How does an antibody grip a hydrophobic patch with acidic side chains on one flank and basic ones on the other? It has to cover the nonpolar surface without stranding a charge. That is the problem posed by this site on photosystem reaction center subunit H from Sphingomonas oleivorans.

The target sequence: MPTDAPSAPPPSAPSHATKPTSRLVASDRVEGAAVYARDGHKLGTVRSFIIDRISGQIVFVVMSVGGFLGLGQKYHPLPWDMLAYDEFKDGYVINFDLDMLHGSPSYRPDDAPEFDEAYGQRIATYYMPSRKADY

Our starting antibody Fv: VH: EVQLVESGGGLVQPGKSLKLSCEASGFSFSLYQMHWVRQAPGRGLESVAYISSQGNEKKYADAVKGRFTVSRDNAKNLLFLQMNILKSEDTAMYYCARFFLITYYWGQGTMVTVSS VL: DIQMTQSPSSLPASLGDRVTINCQASQDIYGDLNWYQQKPGKAPKLLIYYTDSLQDGVPSRFSGSGSGRDSSFTISSLESEDIGSYYCQQDKDPFVTFGPGTKLEIK

Predicted structure:
């Protein structure tokens, strides 16, 4: 089998070495990253982004919760601006009241809604009361 | 590790009051909503009360509205259930619980018996 | 409140049987449906969350399925240790509610 590896990297070398900056991050550093509560409990992982295809802005992050060996998951769209990167955990911490997650818009992978403007507005409206809590 | 320990149960006469406590440890109590669930002997599980993480939202089963009050002291990691005007149908094991996403923790329960 | 119903209320079964318990919510719960097993004198034990996800350490003979308002719980081959009471629970609403329970007995 052909291989394109030029020299042997260290064992377990990262597959993406681009370091984030205060303004820029590679998408593959966000996808698959852990999402934590403020007390350090892992809530889930980043599954994907929802990007406004006209502006190019990330509007939501889809957090996957649960599952075992690819079975059973729920997807929670979260406003992107409510996640903050934590370099010690190498993951993201939600910046809203955990009470908001209980009852939030969420869906199973096999029953996903059409992610149109109405659904996006439902999510944004749901999280609107939390946006000013920490300022 | 998450631990929830209820106390304050016992034998009490109808019409009297009792206050249950639940001491929480192993997690940041003030970040989480909390629940009281009861089970009468030989009967099913019944949610009694819900309280939000900061105590600003509370909900009750219809059977206890106006008689029971849930409260919390986040500085001391304590959850309370004030039970007033107790009736025989309030006889049950009372559980303190934390239900959040895929993590579901229960205490061992404290028994309340309302009998003449 | 979201009301839960559950059937049957009592289920006599033989070892090795396939056992199914049904649960229905009064409104759509979007998969926020859990199943508990309870032994006498013990707190309930979570078996299944999100309708069909097995909790760690739970044997694979247990399974769940469902959509919308309807869910079911199955034991593929009943074992003696599975005797007890089973409850569904919705936690779509912060004020969670439970089904009335199913008592599983050896006949």
């Amino acid at each position: 089998m052909p291989t394109d590896a030029p020299s042997a990297p260290p064992p377990s070398a990262p597959s993406h070495a681009t370091k984030p900056t205060s303004r820029l991050v590679a998408s593959d550093r966000v996808e698959g990253a852990a999402v934590y509560a403020r007390d350090g409990h892992k809530l889930g992982t980043v599954r994907s982004f929802i990007i406004d295809r006209i502006s190019g802005q990330i509007v939501f992050v889809v957090m996957s919760v649960g599952g075992f060996l690819g079975l059973g998951q729920k997807y929670h769209p979260l406003p992107w601006d409510m996640l903050a990167y934590d370099e010690f955990k190498d993951g993201y911490v939600i910046n809203f009241d955990l009470d908001m997650l209980h009852g939030s818009p969420s869906y199973r992978p096999d029953d996903a809604p059409e992610f149109d403007e109405a659904y996006g507005q439902r999510i944004a409206t749901y999280y609107m009361p939390s946006r000013k809590a920490d300022y | 590790e998450v631990q929830l320990v209820e106390s304050g149960g016992g034998l009490v006469q109808p019409g009297k009051s009792l206050k249950l406590s639940c001491e929480a440890s192993g997690f940041s109590f003030s970040l989480y909503q909390m629940h009281w669930v009861r089970q009468a002997p030989g009967r099913g599980l019944e949610s009694v009360a819900y309280i939000s993480s900061q105590g600003n939202e509370k909900k009750y089963a219809d059977a206890v509205k106006g008689r029971f009050t849930v409260s919390r002291d986040n500085a001391k990691n304590l959850l309370f259930l004030q039970m007033n005007i107790l009736k025989s149908e309030d006889t049950a094991m009372y559980y303190c619980a934390r239900f959040f996403l895929i993590t579901y923790y229960w205490g061992q329960g404290t028994m309340v018996t309302v009998s003449s | 409140d979201i009301q839960m119903t559950q059937s049957p209320s009592s289920l006599p079964a033989s070892l090795g049987d396939r056992v199914t318990i049904n649960c229905q919510a009064s409104q759509d719960i979007y998969g926020d449906l859990n199943w508990y097993q309870q032994k006498p004198g013990k707190a309930p034990k979570l078996l299944i969350y999100y309708t069909d996800s097995l909790q760690d350490g739970v044997p694979s003979r247990f399974s769940g399925s469902g959509s919308g308002r309807d869910s079911s719980f199955t034991i593929s081959s009943l074992e003696s240790e599975d005797i007890g009471s089973y409850y569904c629970q919705q936690d779509k609403d912060p004020f969670v509610t439970f089904g009335p329970g199913t008592k599983l007995e050896i006949k």

However plausible they look, all structures and binding effects here are computed, not measured. Antibody residues carry H: or L: for the heavy or light chain, numbered sequentially along each; target residues have no prefix. The parent sequence is the best design so far.

## Round 1

Following L:Y30Q, the complex is predicted to be more stable, and this becomes the parent sequence. Tyrosine and glutamine at this CDR-L1 position make the same backbone hydrogen bond to Lys74, so the contacts leave the gain unexplained.

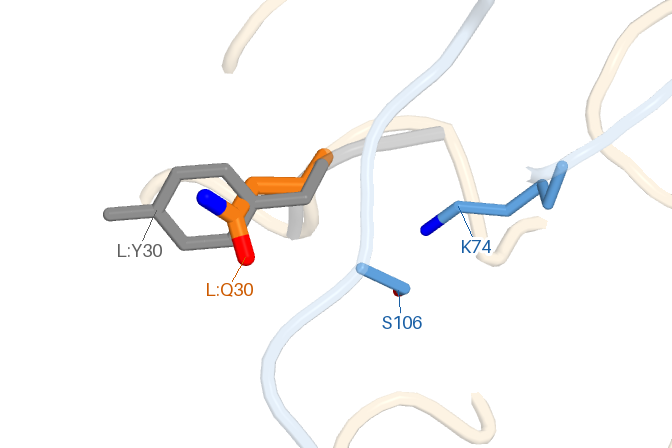
L:Y30Q near Lys74 and Ser106, with the old side chain gray, the new one orange and target residues blue. Dashes in these pictures mark polar contacts in a single prediction; a bond that most other predictions lack is treated as absent in the text.

## Round 2

The next variant carries L:Q30N, L:Y50S, L:D52S and L:D93G, and its modelled binding is weaker than the parent's. In CDR-L2, L:Tyr50 lies against Val65, Gly72 and Lys74, while L:Asp52 pairs with Arg108. Neither serine keeps a lasting contact, which probably outweighs a new hydrogen bond from L:Asn30 to Ser106.

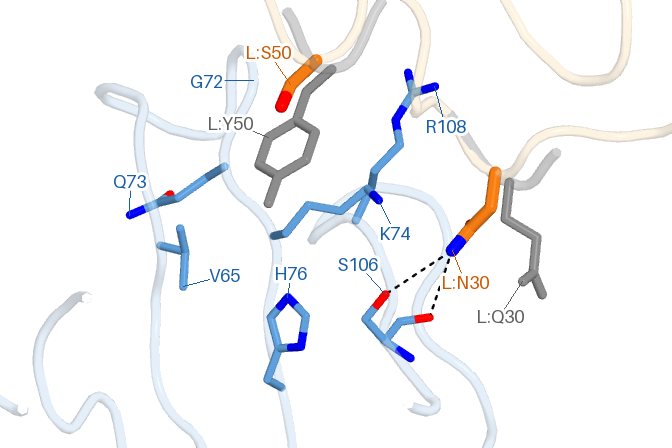
L:Y50S and L:Q30N beside Val65, Lys74, Ser106 and Arg108.

## Round 3

Together, H:Y32L, H:S52A, H:F100L and L:P94R sharply decrease predicted affinity. In the parent, H:Tyr32 hydrogen-bonds to Asp39, and H:Phe100 covers Leu43, Leu98 and Leu101. Removing both rings may be costly, but the variant cannot be placed reliably, so the cause stays open.

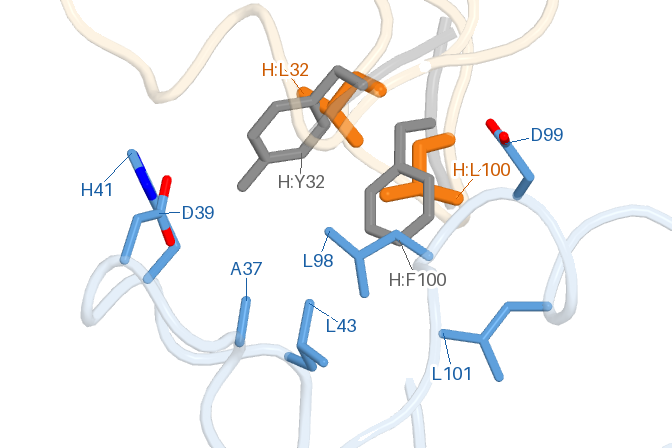
H:Y32L and H:F100L with Asp39, Leu43, Leu98 and Leu101.

## Round 4

After L:Y50I and L:D52P, the modelled complex is far less stable. Isoleucine retains only Lys74 among the tyrosine's partners, and proline rests on Gly72 with no charge to offer Arg108. Lost aromatic coverage may be responsible, and proline could also strain the loop.

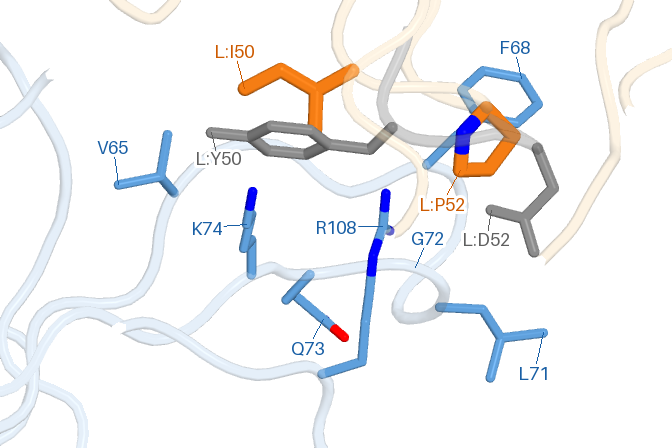
L:Y50I and L:D52P facing Val65, Gly72, Lys74 and Arg108.

## Round 5

Now take L:P94I, whose predicted binding is on par with the parent's. Either side chain at this CDR-L3 position leans on His102, so extra hydrocarbon apparently adds little. Proline stays.

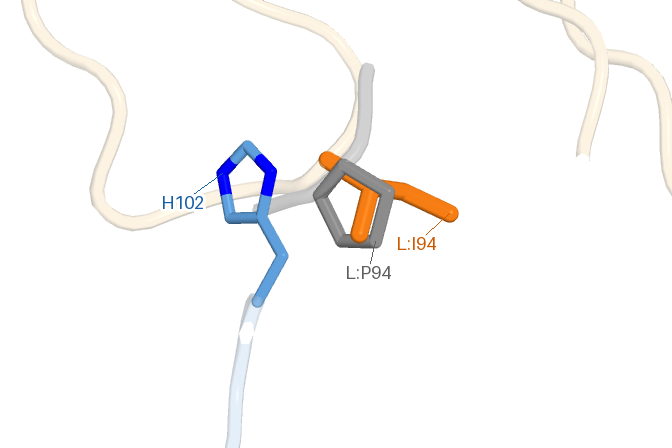
L:P94I next to His102.

## Round 6

The replacements H:Q54K and L:P94K increase computed affinity, and both enter the parent sequence. In CDR-H2, a glutamine that only grazes Asp99 gives way to a lysine that forms a salt bridge with Asp97. L:Lys94 keeps the contact with His102. Positive charge plausibly suits this acidic flank, though neither lysine is tested alone.

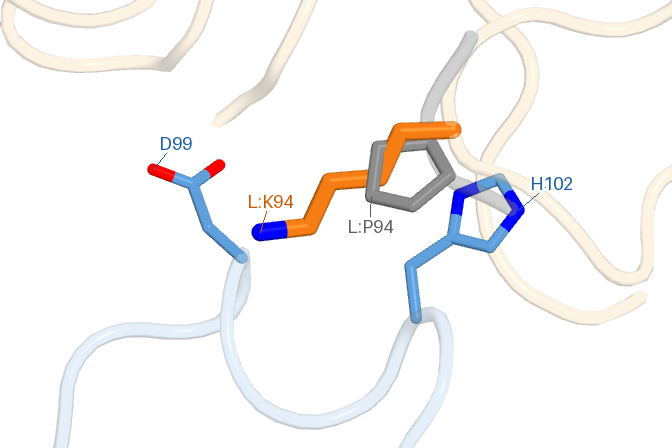
L:P94K with Asp99 and His102.

## Round 7

Following H:F100L and L:G31D, predicted stability is about the same, and the parent stands. The smaller leucine in CDR-H3 touches Leu98 but lets go of Leu43 and Leu101. L:Asp31 adds a salt bridge to Arg108, while L:Gln30 loses its bond to Lys74. These effects may cancel, or each may be small.

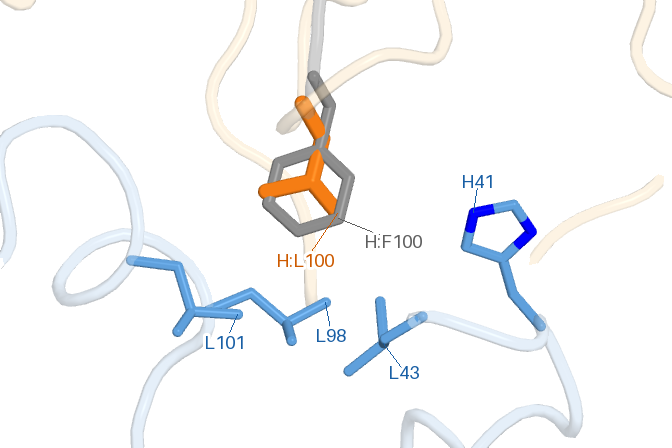
H:F100L among His41, Leu43, Leu98 and Leu101.

## Round 8

Here we assess H:L101N, L:D32K, L:D52N and L:D91G, and expected binding is far weaker. No trustworthy pose emerges, so we reason from the parent. H:Leu101 nestles against Leu43, Val65 and the target's own Leu101, an unpromising home for polar asparagine. L:Asp32 pairs with Lys74, where lysine would likely be repelled.

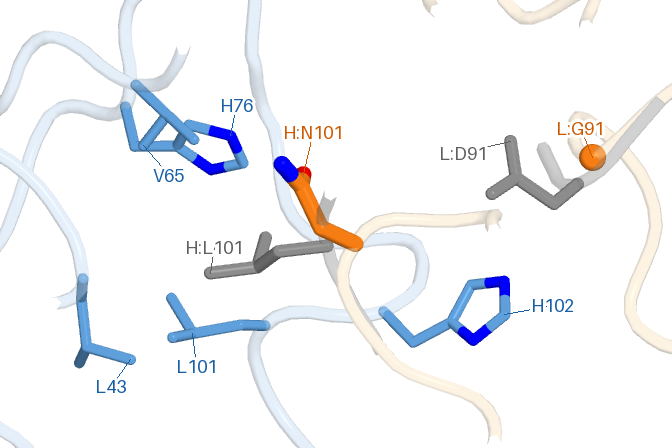
H:L101N and L:D91G laid onto the earlier design's pose, near Leu43, Val65, Leu101 and His102.

## Round 9

By itself, L:D52N hardly alters predicted affinity and is not kept. The salt bridge to Arg108 disappears, as does the backbone bond from L:Tyr50 to that arginine. This charge pair therefore seems dispensable, and its loss alone is unlikely to explain the earlier setbacks.

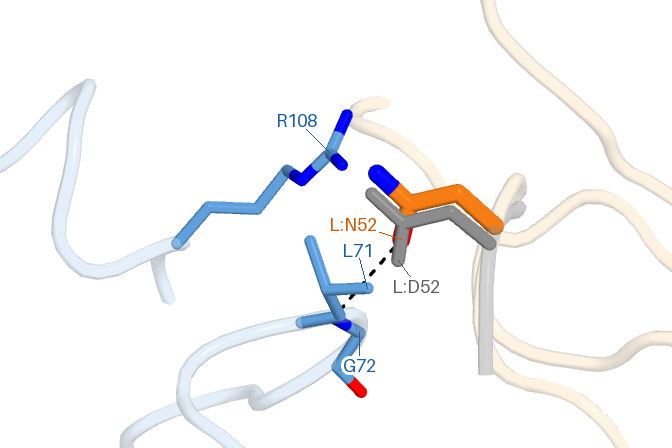
L:D52N near Leu71, Gly72 and Arg108.

## Round 10

With H:L31V, H:S52A, L:Y50N and L:S53M, the computed complex is less stable. Methionine gains contacts with Gly67, Phe68 and Leu71, but asparagine gives up the tyrosine's hold on Val65 and Lys74, and CDR-H3 loses Leu43. Every variant lacking L:Tyr50 has fared worse, suggesting that the ring matters, although other replacements always come along.

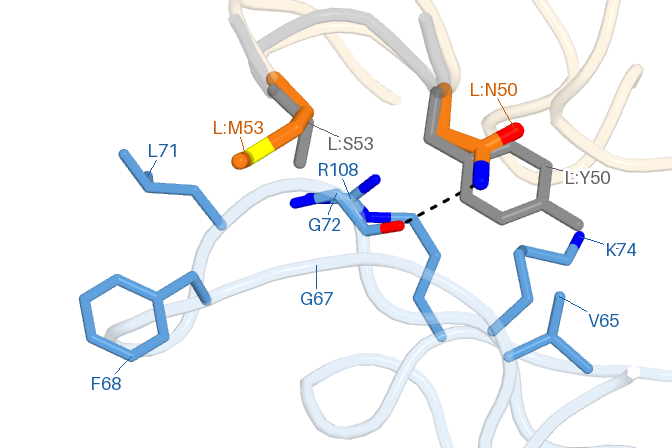
L:Y50N and L:S53M with Val65, Phe68, Leu71, Gly72 and Lys74.

## Round 11

For the variant with H:S52N, H:F100R, L:Y49S and L:D91Y, predicted binding is much weaker than the parent's. It has no dependable pose to inspect. Arginine would bring charge into the leucine patch, and serine would remove the framework ring lying on Gly66; either could hurt.

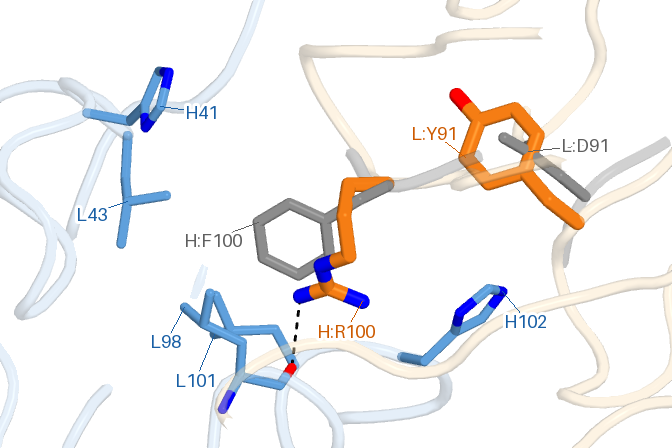
H:F100R and L:D91Y with Leu43, Leu98, Leu101 and His102.

## Round 12

Alone, L:G31D leaves modelled affinity essentially unchanged, so the parent remains. Glycine scarcely reaches Arg108, whereas aspartate forms a salt bridge with it, but the bond from L:Gln30 to Lys74 is again lost. That loss, or the cost of stripping water from the charges, may absorb any benefit.

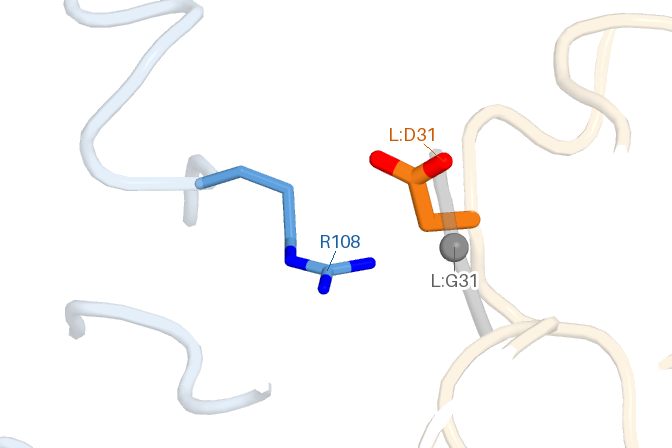
L:G31D beside Arg108.

## Round 13

Following H:F29L, H:Q33L, H:F100L and L:G31D, the complex is predicted to be more stable, and all four join the parent sequence. In CDR-H1, H:Leu33 trades glutamine's hydrogen bond to His102 for packing and a backbone bond with Asp99, while still touching His102. H:Leu100 now sits on Leu101 and His102. The last two replacements were neutral together in round 7, which points toward the CDR-H1 pair. Neither residue at H:29 makes a steady contact, so any effect there is presumably indirect.

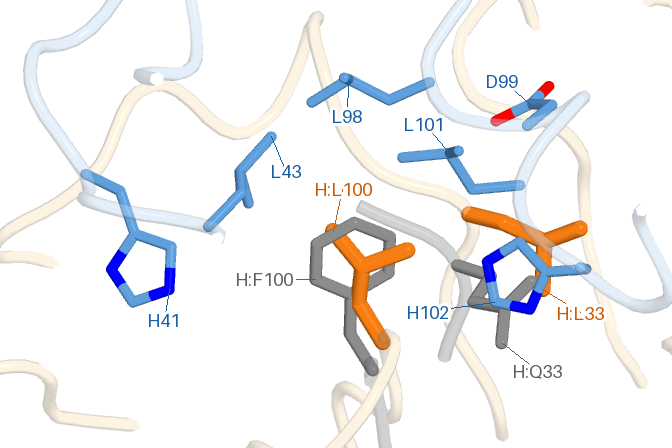
H:F100L and H:Q33L around Leu98, Asp99, Leu101 and His102.

## Round 14

Consider H:S52G with H:L100F: expected binding roughly matches the parent's, and neither is adopted. Glycine, like serine, only brushes Asp99. Phenylalanine regains Leu43 and Leu98, while H:Glu57 comes near the similarly charged Asp99. Repulsion may offset the packing, or leucine may simply be enough.

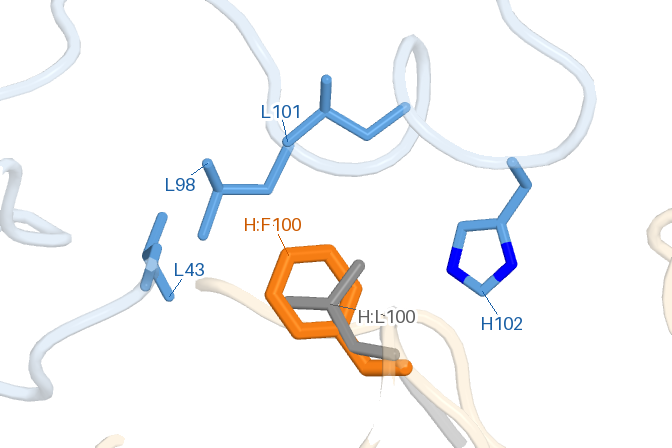
H:L100F against Leu43, Leu98, Leu101 and His102.

## What the site asks for

The best design comes from round 13 and is predicted to bind far better than the start. It carries H:F29L, H:Q33L, H:Q54K, H:F100L, L:Y30Q, L:G31D and L:P94K.

Its sequence: VH: EVQLVESGGGLVQPGKSLKLSCEASGFSLSLYLMHWVRQAPGRGLESVAYISSKGNEKKYADAVKGRFTVSRDNAKNLLFLQMNILKSEDTAMYYCARFLLITYYWGQGTMVTVSS VL: DIQMTQSPSSLPASLGDRVTINCQASQDIQDDLNWYQQKPGKAPKLLIYYTDSLQDGVPSRFSGSGSGRDSSFTISSLESEDIGSYYCQQDKDKFVTFGPGTKLEIK

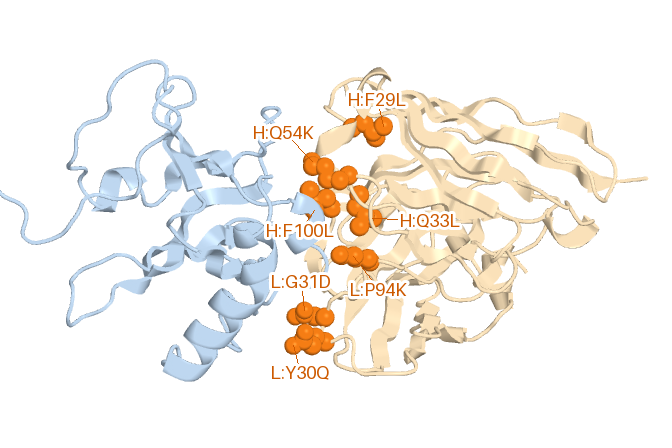
The whole final complex, target pale blue and antibody pale orange, with side chains that differ from the start as orange spheres.

The predictions favor a nonpolar CDR-H3 over Leu43, Val65 and Leu101, with H:Leu101, H:Ile102 and either leucine or phenylalanine at H:100. On the acidic flank, they favor hydrogen bonds from H:Tyr32 and H:Ser53, with H:Leu33 and L:Lys94 against His102. H:Lys54 is less certain, since it ends up near the positive Arg38 without its Asp97 bridge.

On the basic flank, the favored designs keep aromatic L:Tyr49 and L:Tyr50, and acidic L:Asp32 opposite Lys74; individual salt bridges to Arg108 seem optional. Although the evidence comes from combined replacements, the predictions argue against polar or charged residues in the hydrophobic center, smaller side chains in place of those tyrosines, proline at L:52 and a positive charge facing Lys74.